Mutating an antibody Fv against TnpV

The starting design was an antibody Fv set against a mostly helical surface of the transposon-encoded protein TnpV from Eubacterium uniforme. All structures and effects on binding were computed, and none was measured in an experiment.

Target sequence: MGQVGKYGLLWLNYMKENHKERYRLLWRIGRLYKVACQVHEEAWEMLDEIMEKRLAKHLPEDPSSTMKMWRLREEAKQIGEEMVLRDVVYRSR

Starting design: VH: EVQLLESGPGLVKPSQTLSLTCTVSGGSVSSSGYIWSWIRQHPGKGLEWIGYILEEGYTRYNPSLKSRVAMSVDTSKNQFSLTLSSVTAADTAVYYCARGNIKKRNEMIWGQGTLVTVSS VL: DIQMTQSPSSLSASVGDRVTIACRASQSVSNRLNWYQQKPGKAPKLLIYAASSLQSGVPSRFSGSGSGTDFTLTISSVRPEDFATYFCQQYDSLPYTFGQGTKVDIK

Co-folded model of the target and the binder:
């Protein structure tokens, strides 16, 4: 069984607060933890793809610039994480 | 003010590929923080979400269409595009492009829509 | 996929009537429910988001209620410009899905 991870924990809280009946069902049938791990895995896969595409598109002309590369990575992470929370984490399963 | 306009052929023969382009004016397809979507409306039916593309090229598609659909962004022409392969009469619809805001989910700009008829 | 079912499919109303349209989701969508108005030849217009929040520029005679699986759009006193088709749409899960629409006609 994989690790629940950051996005799995966020999803568990989302389900507990917004989909209580479904949450209790998944807990009762022993699927809750497995689904949380799947959410985390799916979230990371999406985040990786968004970040790779954004870094490739917005790569500075001088990629040896440490400050520009750091800022680019932080911006890509912020945008990618917003999409991941929107479309993978904060939804019912 | 940002405006979106769909363009493409109004008539497509069965088994061909439908190609549509959304031209953005008053704004840029390269602006971050936005989602670029296609939605269609079948005659006498409700709306169907086709998918979205992010400015860097990441896509998500409706599973019902995933095997036949592709989307792309052309920064130089300020456009994003939809292709739908192997069309049938069931693909006859009004096709809309739309811009959504990633953070402000109630913010959405729609194009005027374009009718595509699939007929022999 | 989450199925969205509207009722009624159509209705007739006189100016001034209270109009109520129901939308049911096949599973809970929390409060992630939009209502759209669509007039012939036009793109849909967002009226209500998050089940009950009124979009900017939309008259206060429009209201939304509900959460989970059962939602309602209400027009407190129908105006001539309100004769249109109305759609609900969930945005809790992909693919986003729409109700089949409710046509509101003049009596």

Binder residues carry H: for the heavy chain or L: for the light chain, and target residues have no prefix. Numbering is sequential along each chain and follows no antibody scheme.

In CDR-H2, H:Y52 lay against M83 and D87 and hydrogen-bonded to D87, H:L54 touched I50 and M83, and H:Y58 covered M46, E49 and I50. H:E55 and H:E56 formed salt bridges with R54, and H:E55 another with K57. In CDR-H3, H:I102 rested on E82 and M83, H:K103 paired with E82, and the backbones of H:N101 and H:I102 hydrogen-bonded to R86. The light chain met Y14 through L:R32 and L:D92, and D87 through L:L94 and L:Y96. Each variant was compared with its parent, the best design up to that point.

The first variant changed K to N at position H:103. In the model, this rendered the binder far less sticky toward the target. The lysine had lain along E82 and formed a salt bridge with it, which the shorter, neutral asparagine could not replace. That was a plausible cause, but the variant could not be placed reliably on the target, so its contacts were unknown. The starting design remained the parent.

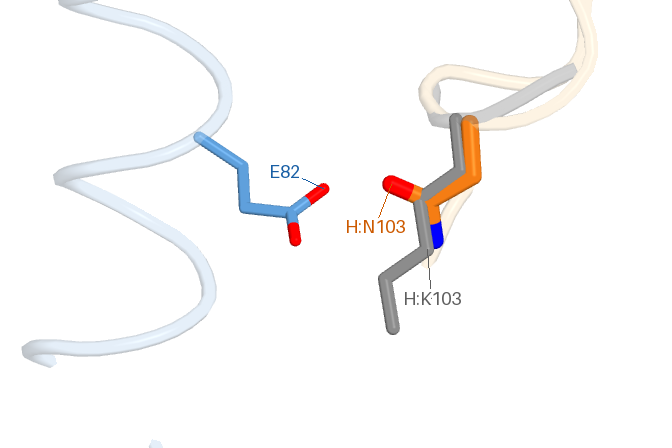
K to N at H:103 near E82, overlaid on the parent's pose, with the old side chain in gray, the new one in orange and the target residue in blue. Each close-up shows one of several predicted models, with close polar atoms joined by dashes; some don't hold up in repeat predictions, and the text doesn't count them.

Binding was next assessed for G to E at position H:100 together with S to F at position L:93; this variant was predicted to bind more strongly than the parent. The CDR-H3 glycine had made no lasting contact, whereas the glutamate formed a salt bridge with R86. In CDR-L3, the serine had only grazed R91 and S92, and the phenylalanine settled against S92. Elsewhere, H:R60 gained bonds to E42 and the D87 backbone, while H:K103 lost its salt bridge. Charge pairing and added surface may both have helped, and both mutations were carried forward.

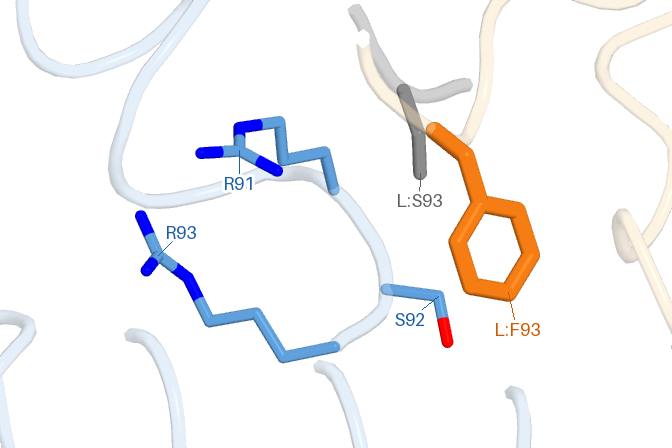
S to F at L:93, with target residues R91, S92 and R93.

Per the calculation, L to N at position H:54 appeared to compromise binding severely. The leucine had spanned I50 and M83, but the asparagine reached only M83. Neighboring H:E55 lost its packing and salt bridge with K57 and its hydrogen bond to H58. A polar amide probably suited this hydrophobic patch poorly, and the mutation was dropped.

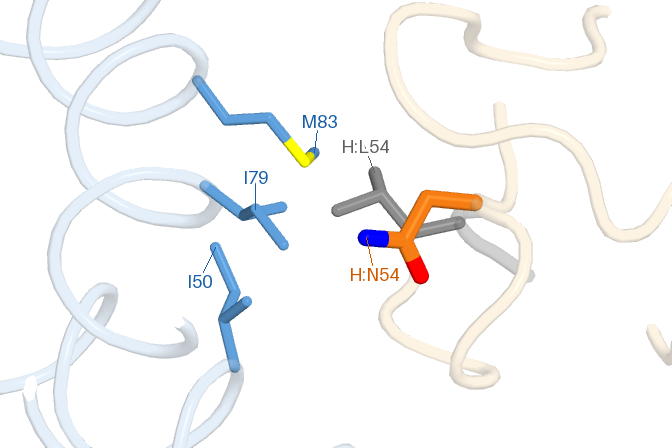
L to N at H:54, with target residues I50, I79 and M83.

Combining L to N at position H:54 with I to V at position H:102 left the modeled binder less sticky than the parent. The same contacts around H:54 and H:55 disappeared. The valine kept the isoleucine's contacts with E82 and M83 and its backbone bond to R86, and added packing against R86. The setback was smaller than with the asparagine alone, suggesting that valine partly compensated in this background. Neither mutation was kept.

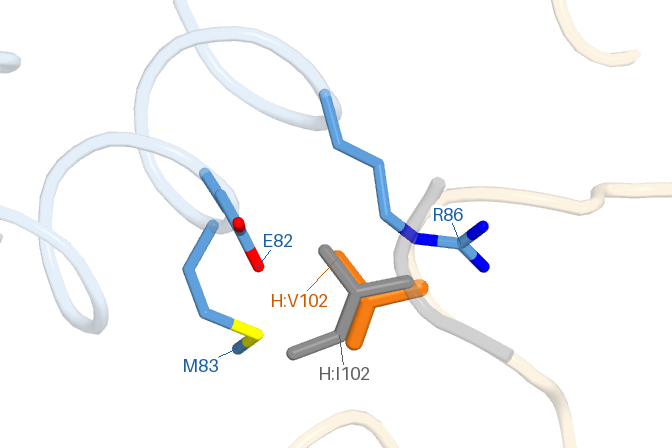
I to V at H:102, with target residues E82, M83 and R86.

The variant with Y to Q at position H:52 and I to M at position H:102 was computed to bind far less strongly than the parent. It had no dependable pose from which to read new contacts. Both original residues had touched M83, and the tyrosine had also hydrogen-bonded to D87. Exchanging a ring and a branched side chain for two flexible ones may have loosened this region, though their effects could not be separated. The parent was retained.

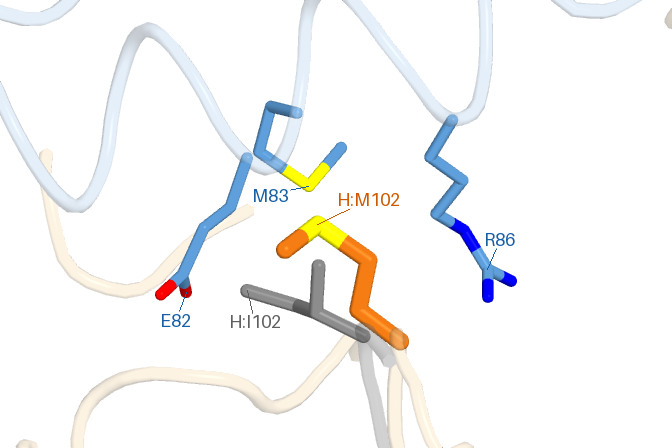
I to M at H:102, overlaid on the parent's pose, with target residues E82, M83 and R86.

According to the prediction, N to R at position H:101, R to I at position H:105 and L to I at position L:94 together appeared to weaken binding. H:N101 and H:R105 had both engaged R86, but neither replacement held a steady contact, and H:I102 also lost its backbone bond to R86. L:I94 kept R91 and let go of D87. New salt bridges from H:R60 to D87 and H:K103 to E82 apparently did not offset the reduced hold on R86. The set was discarded.

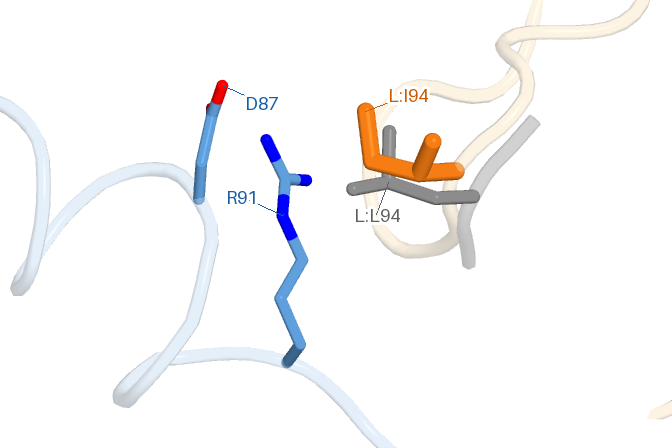
L to I at L:94, with target residues D87 and R91.

On its own, L to F at position L:94 made the binder stickier toward the target in the model. The leucine had touched D87 and R91, while the phenylalanine lay against R91 only. H:R60 gained a salt bridge with D87 and H:K103 recovered its bridge with E82, although H:N101 lost its backbone bond to R86. An aromatic face can sit favorably against arginine, which may explain the gain along with those indirect changes. This variant became the parent.

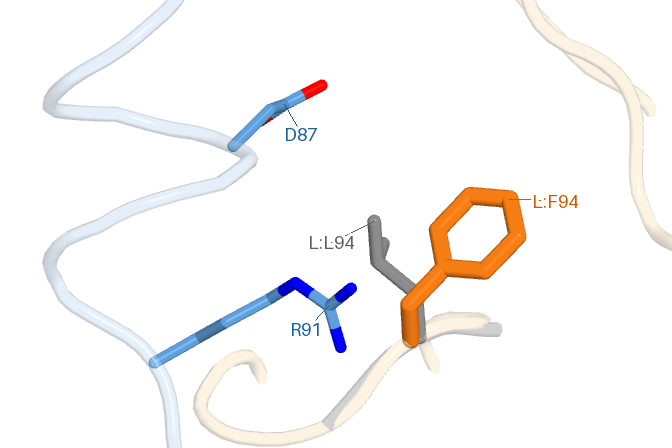
L to F at L:94, with target residues D87 and R91.

Binding was then evaluated for Y to F at position H:52; the variant was expected to bind much more weakly than the parent. No trustworthy pose emerged. The mutation kept the ring that had lain on M83 and D87 and removed only the hydroxyl, which pointed to the hydrogen bond with D87 as an important anchor. The tyrosine stayed.

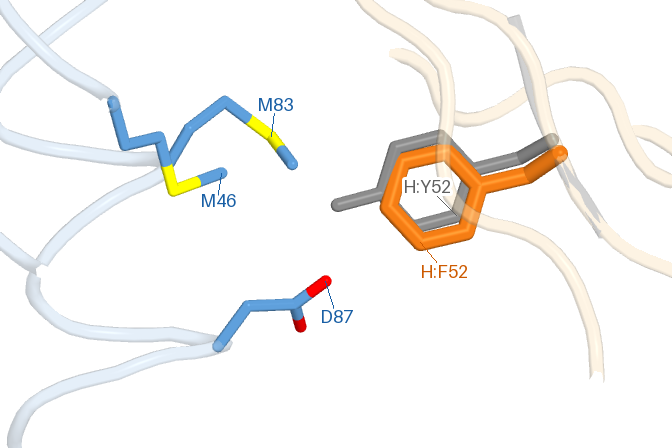
Y to F at H:52, overlaid on the parent's pose, with target residues M46, M83 and D87.

Per the modeling, E to D at position H:55, Y to F at position H:58 and Y to T at position L:96 jointly appeared to boost binding. The shorter aspartate kept the backbone bond to K57 but gave up the salt bridges with R54 and K57 and the hydrogen bond to H58. H:F58 covered M46, E49 and I50 as the tyrosine had. L:Y96 had by then only brushed R86 and D87, and the threonine made no stable contact. Elsewhere, H:R60 packed against D87, H:N101 regained its bond to R86, and H:R105 came near the like-charged R91. The contacts at the mutated sites did not explain the gain. All three mutations passed into the new parent.

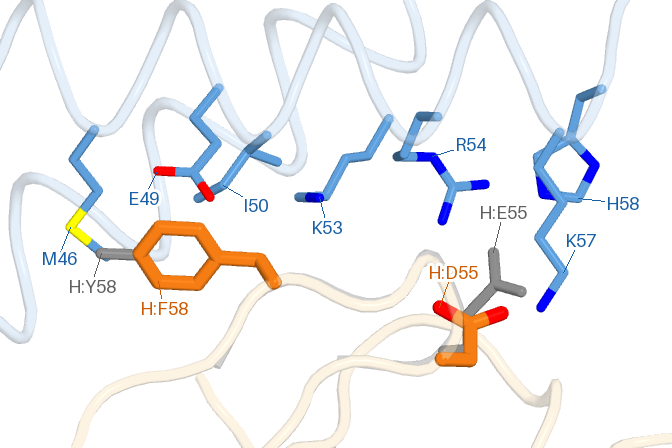
Y to F at H:58 and E to D at H:55, with target residues M46, E49, I50, K53, R54, K57 and H58.

Changing E to R at position H:100 and Y to K at position L:91 gave a binder predicted to be far less sticky. The glutamate had paired with R86, and the tyrosine had made only glancing contact with R91. Each mutation put a positive charge near a target arginine, so repulsion was a reasonable inference, though the variant's placement was too uncertain to check it. Both were dropped.

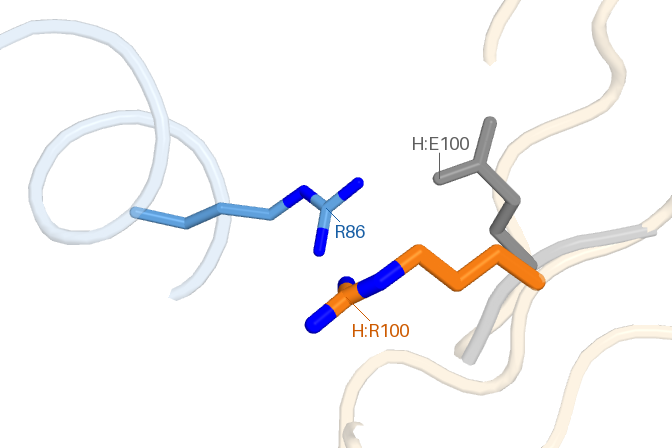
E to R at H:100, overlaid on the parent's pose, with target residue R86.

When Y to Q at position L:91 and D to H at position L:92 were assessed, computed binding was far weaker than the parent's. The glutamine, like the tyrosine, scarcely reached R91. The aspartate had hydrogen-bonded to Y14 and H19 and, backbone to backbone, to S92. The histidine touched all three but bonded only to H19. L:R32 also lost its packing on Y90, and H:N101 its bond to R86. Added bulk seemed a poor substitute for the aspartate's hydrogen bonds, and the parent stood.

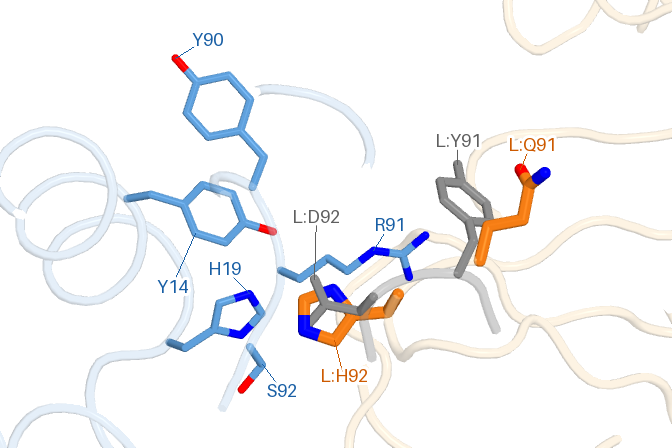
D to H at L:92 and Y to Q at L:91, with target residues Y14, H19, Y90, R91 and S92.

By the calculation, F to L at position H:58 with D to Q at position L:92 appeared to impair binding greatly. The leucine touched the same residues as the phenylalanine. The glutamine bonded to H19 and S92 but lacked the aspartate's bond to Y14. L:R32 no longer packed against Y14 or Y90, and H:N101 lost its bond to R86. Disruption around Y14 again seemed likely to matter, although losing the ring at H:58 could have contributed. Neither mutation was adopted.

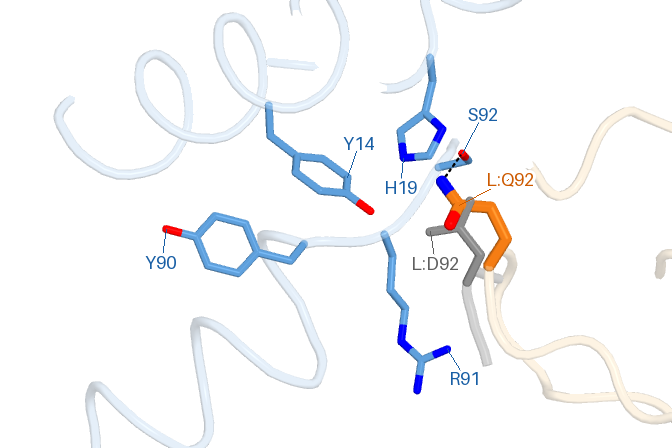
D to Q at L:92, with target residues Y14, H19, Y90, R91 and S92.

In the model, R to E at position H:105 and Q to W at position L:27 rendered the binder less sticky. Despite sitting near the positive charges of R86 and R91, the arginine had packed against R86 and hydrogen-bonded to its backbone. The glutamate found no steady partner, and the bond from H:N101 to R86 vanished. In CDR-L1, the tryptophan lay on R22 and L25, where the glutamine had only skimmed R22. The arginine's contacts may have been worth more than its charge cost. The parent was unchanged.

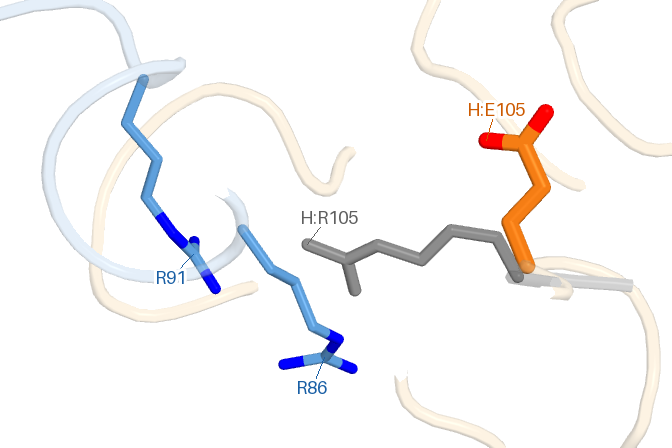
R to E at H:105, with target residues R86 and R91.

A variant carrying R to A at position H:60, N to Y at position H:101 and F to L at position L:94 was predicted to bind less strongly than the parent. H:R60 had held D87 through packing, a salt bridge and a bond to its backbone, and the alanine kept none of these. The tyrosine lost the asparagine's backbone bond to R86, and H:I102 also released R86. L:L94 touched D87 as well as R91 but reversed an earlier favorable mutation. Any of the three could have contributed, and none was kept.

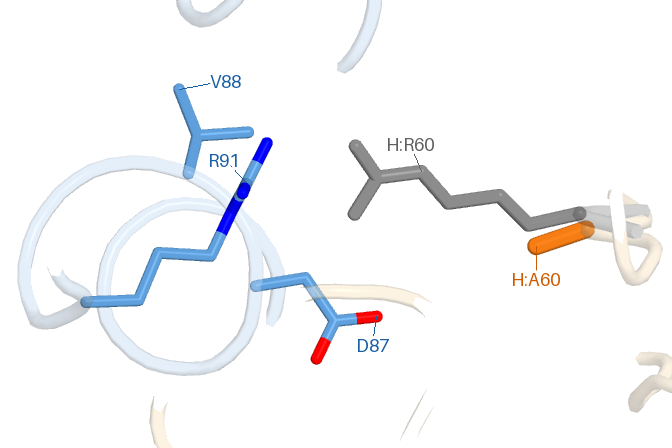
R to A at H:60, with target residues D87, V88 and R91.

Per the prediction, I to F at position H:102, S to K at position L:28 and D to G at position L:92 appeared to compromise binding. The phenylalanine retained the isoleucine's contacts with E82, M83 and R86. The lysine traded the serine's faint contact with H19 for a salt bridge with E21. The glycine preserved the backbone bond to S92 but had no side chain to offer Y14 and H19, and L:R32 lost its packing on Y90. Those losses may have outweighed the new salt bridge. The variant was set aside.

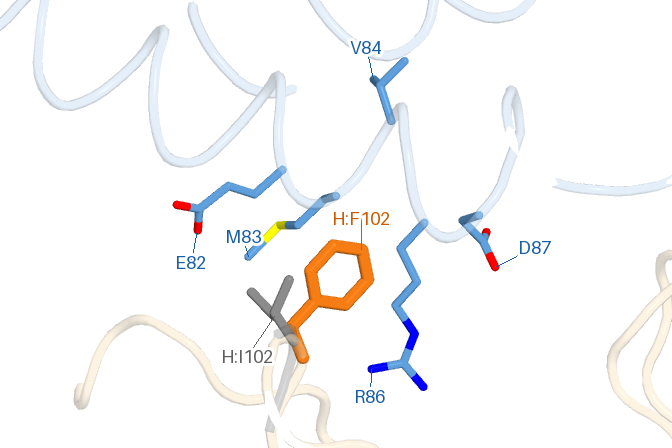
I to F at H:102, with target residues E82, M83, V84, R86 and D87.

Mutating G to P at position H:57 made the modeled binder less sticky toward the target. The proline packed against K53, which the glycine had hardly touched, but H:E56 lost its own contact with K53. Farther away, H:N101 lost its bond to R86 and H:I102 its packing there. Proline restricts the backbone and may have strained a CDR-H2 conformation that glycine allowed. The glycine was retained.

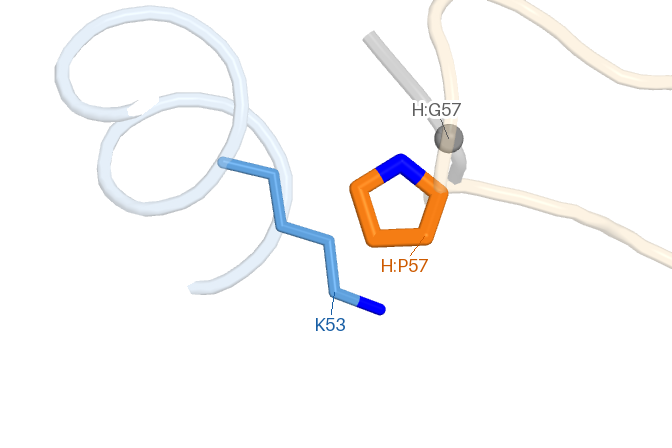
G to P at H:57, with target residue K53.

The best design overall carried six mutations: E to D at H:55, Y to F at H:58, G to E at H:100, S to F at L:93, L to F at L:94 and Y to T at L:96. It was predicted to bind far better than the starting design, and its interface was modeled with confidence.

Final design: VH: EVQLLESGPGLVKPSQTLSLTCTVSGGSVSSSGYIWSWIRQHPGKGLEWIGYILDEGFTRYNPSLKSRVAMSVDTSKNQFSLTLSSVTAADTAVYYCARENIKKRNEMIWGQGTLVTVSS VL: DIQMTQSPSSLSASVGDRVTIACRASQSVSNRLNWYQQKPGKAPKLLIYAASSLQSGVPSRFSGSGSGTDFTLTISSVRPEDFATYFCQQYDFFPTTFGQGTKVDIK

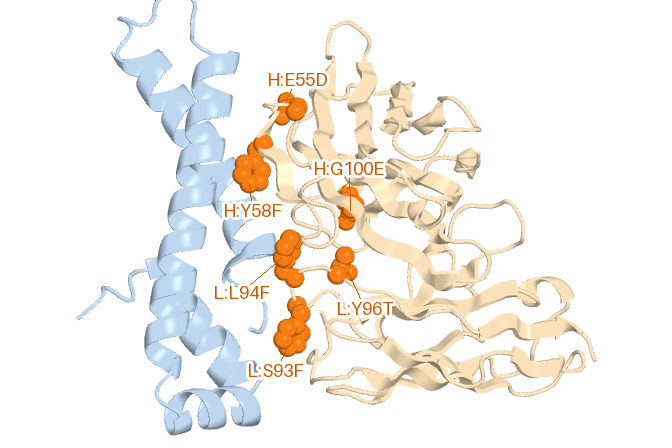
The whole final complex, with the target in pale blue, the binder in pale orange and the side chains that differ from the start as orange spheres.

The predictions favored a binder centered on target residues E82, M83, R86 and D87. Opposite charges met this stretch, with lysine at H:103 for E82, glutamate at H:100 for R86 and arginine at H:60 for D87. Single mutations gave the clearest support to that lysine, tyrosine with its hydroxyl at H:52, hydrophobic leucine at H:54, glycine over proline at H:57 and phenylalanine at L:94 against R91. Combined mutations suggested, less directly, aspartate at L:92 for Y14 and H19, aromatic rings at H:58 and L:93, a branched aliphatic residue at H:102, and keeping H:N101 and H:R105 on R86. The predictions disfavored a polar residue on the I50 and M83 patch, extra positive charge beside R86 and R91, and trading established hydrogen bonds for bulk or new contacts at the edge of the site.